Designing an antibody Fv against an acidic helical surface

An acidic surface poses a chemical problem: its carboxylates are well solvated, so a binder that covers them must replace the lost water with hydrogen bonds or opposite charges. This site on a DUF2789 domain-containing protein mixed such groups with nonpolar side chains, mostly along helices. All structures and binding effects described here were computed, not measured.

Target sequence: MDTTPVDLSHLFEQLGLEGQPNAIAQFMATHKLTSQIHFIEAPFWTQAQKSFLTEALEADAQWTELIEQLDTQLRKP

Starting Fv: VH: QVQLVQSGAEVKKPGASVKVSCKAFGYTSTARGVHWVRQAPGQGLEWVGWILTSYGYTRYAQKFQGRVTMTRDTSISTAYMELSRLRSDDTAVYYCARLYKLGPDIRISWGQGTMVTVSS VL: DIQMTQSPSSVSASVGDRVTIACQASQYVDNILNWYQQRPGKAPQLLIYAATNLQSGVPSRFSGSGSGTDFTLTINSLQPEDFATYYCQQRDYFPYTFGGGTKLEIK

In silico complex, binder last:
């Protein structure tokens, strides 16, 4: 678990989402955030997804960088 | 393995502010999430709020919204909780806590607590 | 806010007894529930996370069960060091509310 490298595909699978590159790209294209909404408050997360993301950002270094990358992508036009 | 050391006890008058610090020591090099929990004398635990230190993102319990501010200084691995417009029922021990993973296991380190006494 | 109701508020028991502490959430919190032990004058310490997972180093006489709204902490064969106050906490929805605590006293 902690010794296994992670990538964005693994993050999506942990969120219960399809992890293939085209599914990730489609997710990013259809789920955008304004500058005023924090990432974990996004309306499109289920409660289970919010709970996972909160714990991961708080406690799990291997997810933090990937979550920050996703956050950046979701704010791009 | 992570140790949290809090600033010392404070005595304040109603209407004043208090700022409690929480410094992390150990192999965890970056402070990420810090909870603040208080406990009035003889009472239970009460969640005050949380700061995600990498983002600076905060969430506060509704009763503290507008009176509490949580900040951090990642260069010295320190989180802060400032509570303003103090009143006597804010008298409590204030704890900081960090949740982290060690292998597959979830761990929580707690600070030693900071007694804040508010009296006229 | 989610209200967390613990029962009983206190219990007297003897070394060797089995004790059960209940925690009820006012709405569904999945399994995102922690149990803590707090000895007098000390900070709380985590015992169980995600309702059922013993933190490493916690004795196997502690166990947690439940999901959704009803949760139980069980201590089998009480030891002298188990006399403390126990709290549940949900971590599914902000604010992460605690139960009112259960004080376990020696009979």

Numbering is sequential along each chain, and binder residues are marked heavy or light. At the start, target E58 accepted a hydrogen bond from heavy H35 and formed a salt bridge with light R91. Heavy R59 paired with target E41, and heavy K101 with target D60. Heavy W50, L52 and Y57 together covered target I40, T54 and L57.

Trial 1 made heavy R32I/R59K. Heavy R32 had rested against target E58, A59 and A61, while heavy R59 bridged to target E41. For this variant, predicted binding persisted about unchanged, and the start remained the running best. The isoleucine only grazed target L57 and E58, but the lysine kept the salt bridge, suggesting that either positive side chain could serve there.

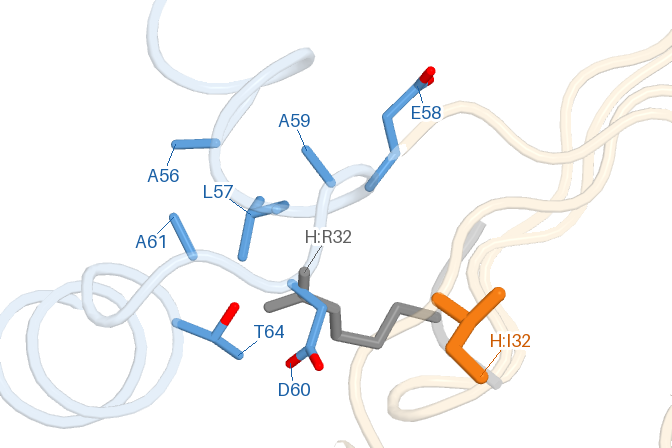
Heavy R32I near target L57, E58, A59 and A61, with the old side chain gray, the new one orange and target residues blue. In every panel, a dashed line is a polar contact in that particular model; only those that persist from model to model count as bonds in the text.

Trial 2 made heavy Y100R/I106T in CDR-H3, where the old residues had brushed target A59 and E55, respectively. Predicted affinity was flagged as sharply down, and the pair was dropped. The variant could not be placed reliably on the target, and such faint original contacts did not explain the loss.

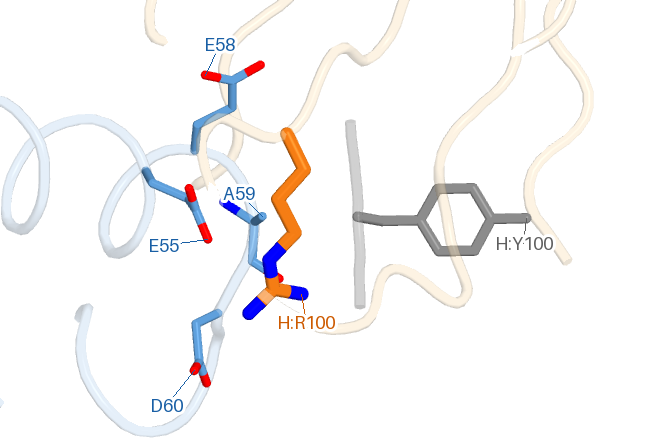
Heavy Y100R, overlaid on the earlier pose, near target E55, E58, A59 and D60.

Trial 3 combined heavy L99R/light F94I. The leucine had packed against target E58 and A59, and the phenylalanine had skimmed target I40 and T54. With these changes in place, the binder was expected to hold far more loosely, so neither was kept. No dependable pose emerged. Arginine may have fitted the leucine's space poorly despite the nearby acids, though the changes were not separated.

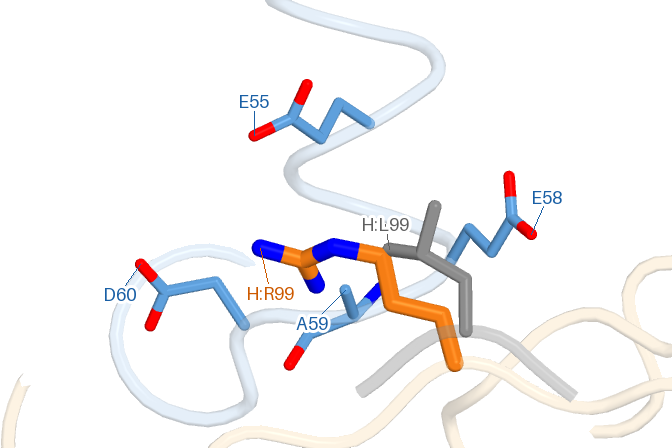
Heavy L99R, overlaid on the earlier pose, near target E55, E58, A59 and D60.

Trial 4 made light Y93D/Y96R. Light Y93 had lain against target Q47, and light Y96 just reached target T54. The computed call was no real difference, leaving the running best in place. The aspartate made no lasting contact, and the arginine only grazed target T54. Light D92 lost a hydrogen bond to target S51 while light F94 settled onto target T54, perhaps an even exchange.

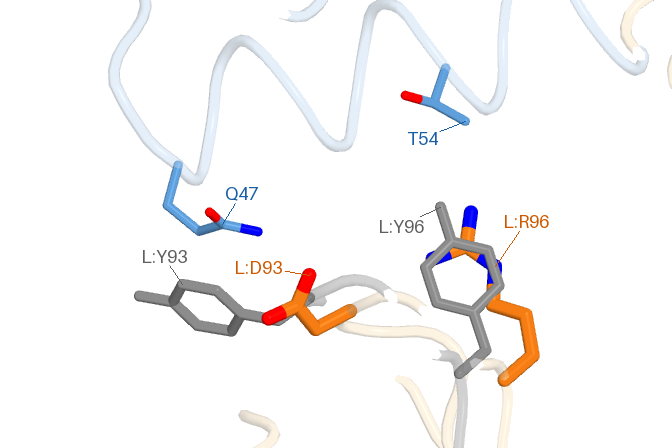
Light Y93D/Y96R with target Q47 and T54.

Trial 5 made heavy R59I/G103S. The arginine had paired with target E41, whereas the glycine had no regular partner. For this variant, modelled binding deteriorated greatly, and it was set aside. Its placement was uncertain, but isoleucine cannot form a salt bridge, making the lost charge pair a plausible cause.

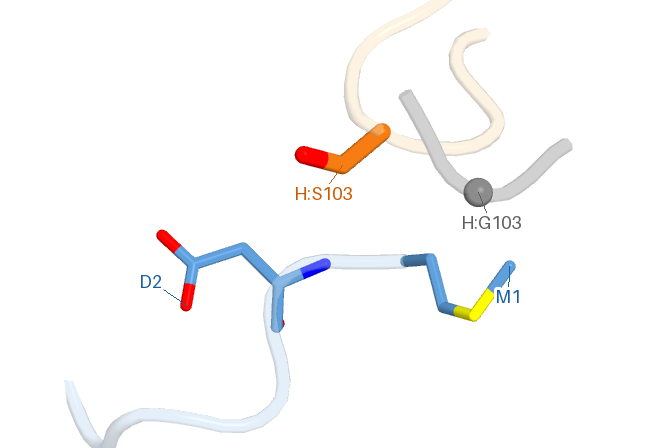
Heavy G103S with target M1 and D2.

Trial 6 combined heavy Y100R/light F94Y. The old heavy residue had lightly touched target A59, and the light one target I40 and T54. The affinity prediction pointed down, and the changes were discarded. Without a trustworthy pose the cause stayed open, although heavy Y100R, shared with trial 2, came under suspicion.

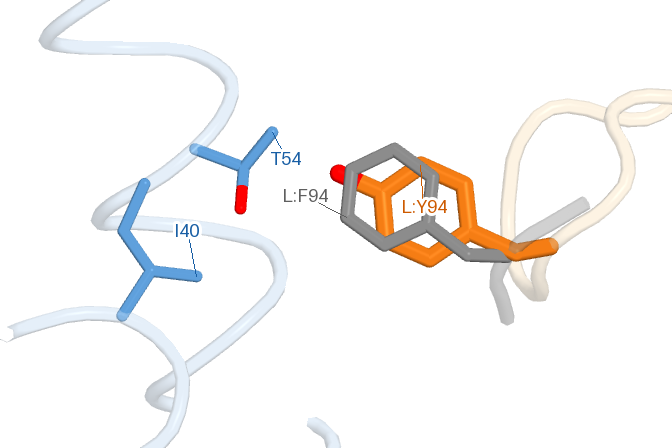
Light F94Y with target I40 and T54.

Trial 7 made heavy G33R alone, at a CDR-H1 glycine that just reached target E58. Once arginine was installed, the binder was predicted to bind much more loosely, and the glycine stayed. No reliable complex was obtained. Probably there was no room for a long side chain beside a glutamate already surrounded by partners, however attractive the charge.

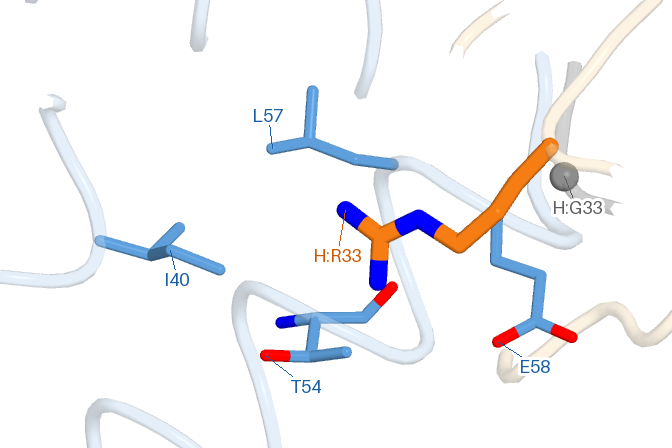
Heavy G33R, overlaid on the earlier pose, near target I40, T54, L57 and E58.

Trial 8 combined heavy G103Y/light D92Y. The glycine had lacked a stable contact, while the aspartate had hydrogen-bonded to target Q47 and S51. The call on predicted binding was better, and this became the running best. Light Y92 kept the backbone hydrogen bond to target Q47 and lay across target Q47, A48 and S51, whereas heavy Y103 merely brushed target Q62. Light F94 gained packing on target T54, and heavy Y55 lost its packing on target E68. An aromatic ring covering the helix seemed the likelier source of the gain, but this trial could not assign credit.

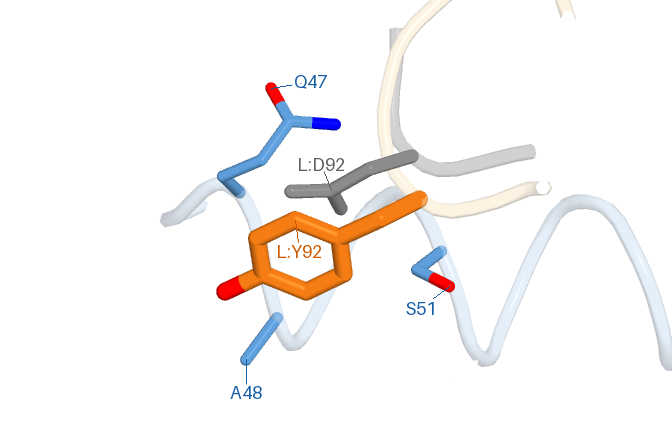
Light D92Y with target Q47, A48 and S51.

Trial 9 made heavy L99F/Y100R. The leucine had sat against target E58 and A59, with the tyrosine skimming the latter. For this variant, computed binding deteriorated, and it was not retained. The phenylalanine packed only against target E58, and the arginine grazed target A59 and D60 without a salt bridge. Heavy Y55 gained a hydrogen bond to target D71, but heavy R32 lost its bonds to target E58 and E68, and light Y92 left target A48. The changes may have shifted how the whole Fv sat.

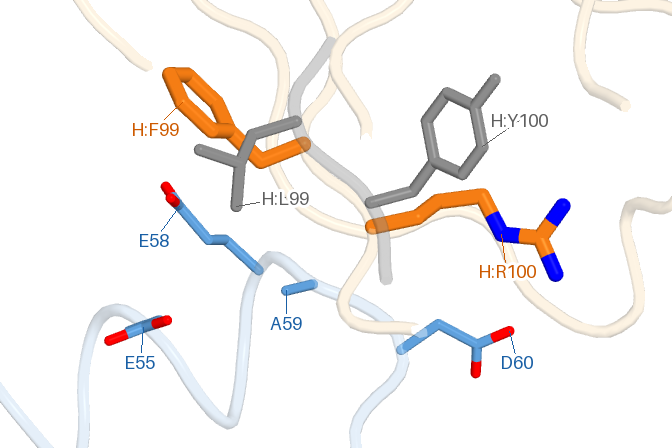
Heavy L99F/Y100R with target E55, E58, A59 and D60.

Trial 10 combined heavy Y55H/light I32V. The tyrosine had rested on target L57, and the isoleucine had marginal contact with target S51. Predicted affinity went up, and both changes entered the running best. The histidine hydrogen-bonded to target E68, while the valine remained marginal. Heavy A31 now met target T64, and light Y92 bonded to the backbone of target A48, although heavy R32 lost its bonds to target E58 and E68. The new hydrogen bonds may have outweighed those losses, but neither change was tested alone.

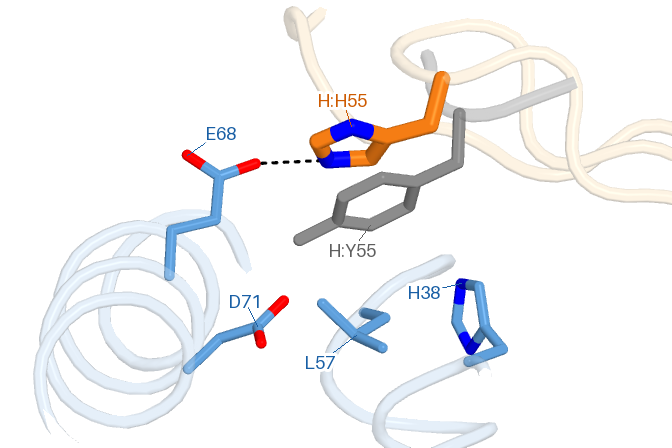
Heavy Y55H with target H38, L57, E68 and D71.

Trial 11 combined heavy A31F/light Y93Q, whose old residues had packed against target T64 and Q47, respectively. With both in place, the binder was expected to bind about as before, and the running best stood. The phenylalanine found no steady partner, but heavy R32 took up the contact with target T64, and the glutamine still met target Q47. Similar coverage probably explained the similar result.

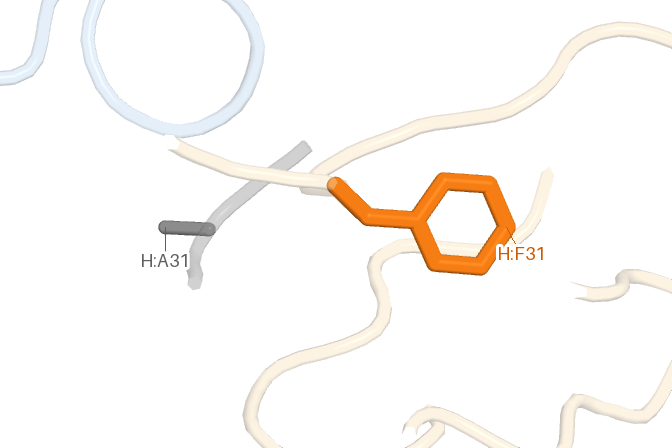
Heavy A31F, with the old binder overlaid on the new pose and no target residue close enough to draw.

Trial 12 combined heavy R59N/light V32T. The arginine had bridged to target E41, and the valine had grazed target S51. The computed call was worse, and neither was carried forward. The threonine touched the target as faintly as the valine had, but the asparagine made no stable contact. Together with the lysine and isoleucine variants, this suggested that heavy position 59 needed a long, positive side chain.

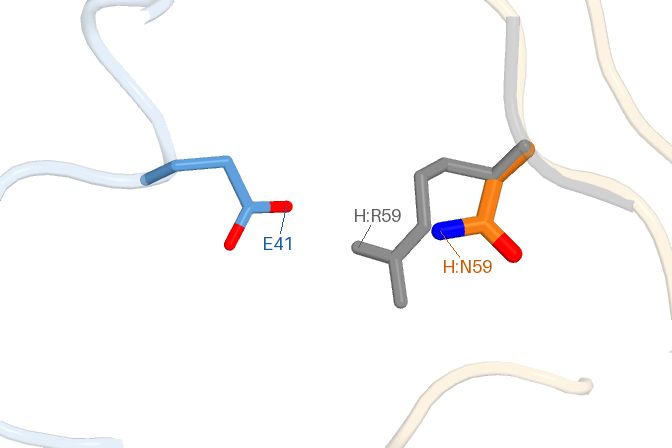
Heavy R59N with target E41.

Trial 13 made heavy H55D alone, replacing the histidine bonded to target E68. For this variant, predicted binding improved, making it the running best. The aspartate hydrogen-bonded to target H38 instead. Heavy R32 regained its backbone hydrogen bond and packing with target E58, heavy T30 met target A61, and heavy A31 left target T64. A short acceptor may have suited target H38 and let CDR-H1 settle, so the local partner seemed to matter more than the site's overall charge.

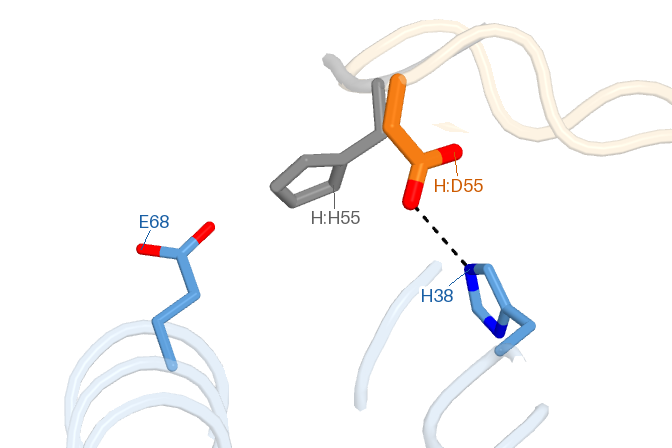
Heavy H55D with target H38 and E68.

Trial 14 combined heavy D55L/light R91N. The aspartate had bonded to target H38, and the arginine had formed a salt bridge with target E58. Predicted affinity dropped steeply, and the pair was rejected. No convincing pose was found. Leucine cannot replace that hydrogen bond, nor asparagine that charge, so either loss could have contributed.

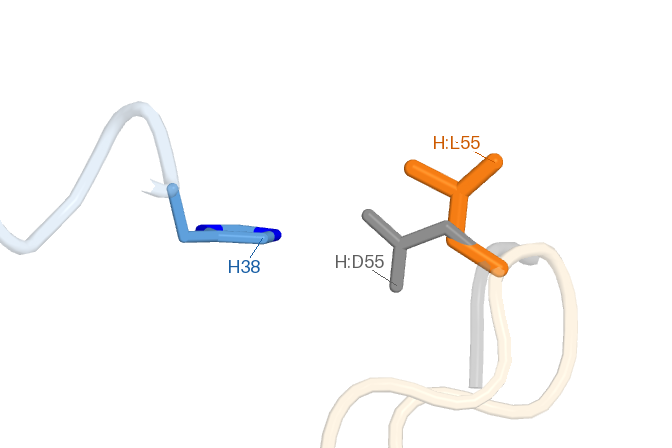
Heavy D55L, overlaid on the earlier pose, near target H38.

Trial 15 made light Y92V alone. The tyrosine had covered target Q47, A48 and S51, with hydrogen bonds to the first two. Once valine took its place, the modelled binder held far more loosely, so tyrosine stayed. Valine reached only target Q47, and light F94 lost its packing on target T54, although light R91 gained a backbone hydrogen bond to target S51. Valine apparently offered neither the ring's reach nor the hydrogen bonding seen with tyrosine or the original aspartate.

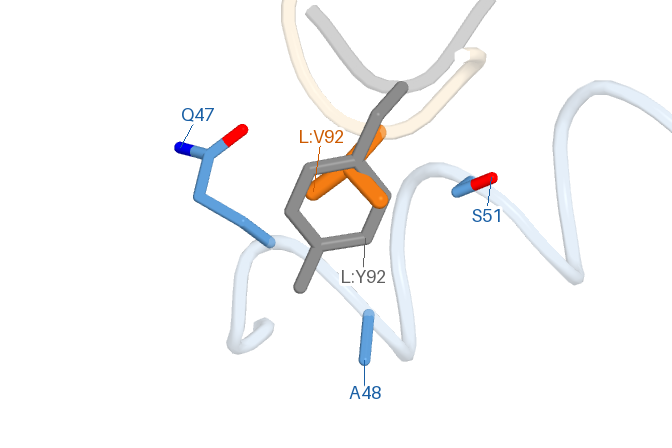
Light Y92V with target Q47, A48 and S51.

Trial 16 combined heavy Y57L/light F94I. The tyrosine had covered target H38, I40 and E41, hydrogen-bonding to the last, and the phenylalanine had rested on target T54. The call on predicted binding was worse, and the running best was unchanged. Leucine kept target H38 and I40 but lost target E41, while isoleucine had no lasting contact. Both smaller side chains probably fell short of their partners.

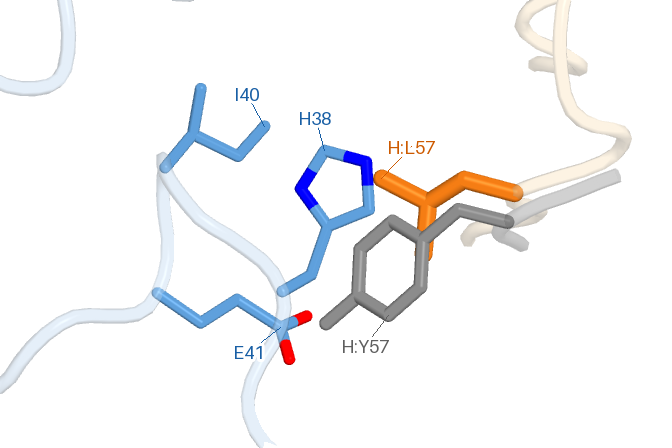
Heavy Y57L with target H38, I40 and E41.

The overall best came from trial 13. It carried heavy Y55D/G103Y and light I32V/D92Y, and was predicted to bind far better than the start, with a confidently modelled interface.

Final Fv: VH: QVQLVQSGAEVKKPGASVKVSCKAFGYTSTARGVHWVRQAPGQGLEWVGWILTSDGYTRYAQKFQGRVTMTRDTSISTAYMELSRLRSDDTAVYYCARLYKLYPDIRISWGQGTMVTVSS VL: DIQMTQSPSSVSASVGDRVTIACQASQYVDNVLNWYQQRPGKAPQLLIYAATNLQSGVPSRFSGSGSGTDFTLTINSLQPEDFATYYCQQRYYFPYTFGGGTKLEIK

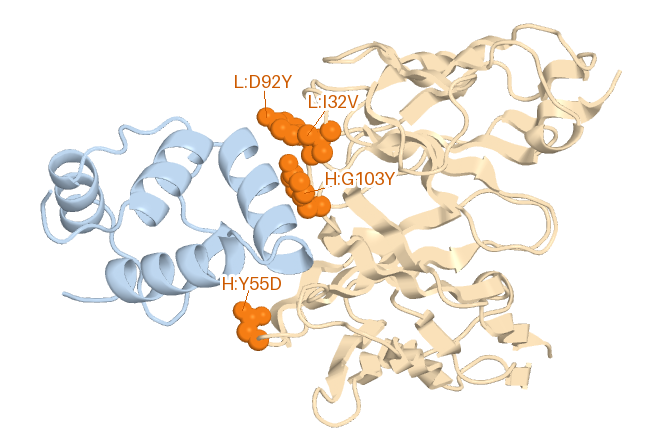
The final complex, with the target pale blue, the binder pale orange and side chains that differ from the start as orange spheres.

The predictions favored a binder that enclosed target E58 with hydrogen bonds from heavy H35, heavy W50 and the backbone of heavy R32, packing from heavy L52 and L99, and the charge of light R91. Around that center, they favored arginine or lysine at heavy 59 and tyrosine at heavy 57 for target E41, with heavy K101 retained opposite target D60. The clearest preferences, each supported by a single change, were tyrosine over valine at light 92, aspartate over histidine at heavy 55, and glycine over arginine at heavy 33. Side chains at heavy 31 and 32 and light 93 and 96 were more forgiving. With the caution that most changes came in pairs, the predictions argued against removing the salt bridges to target E41 and E58, shrinking the rings at heavy 57 and light 94, or placing arginine at heavy 99 or 100 merely because the target was acidic.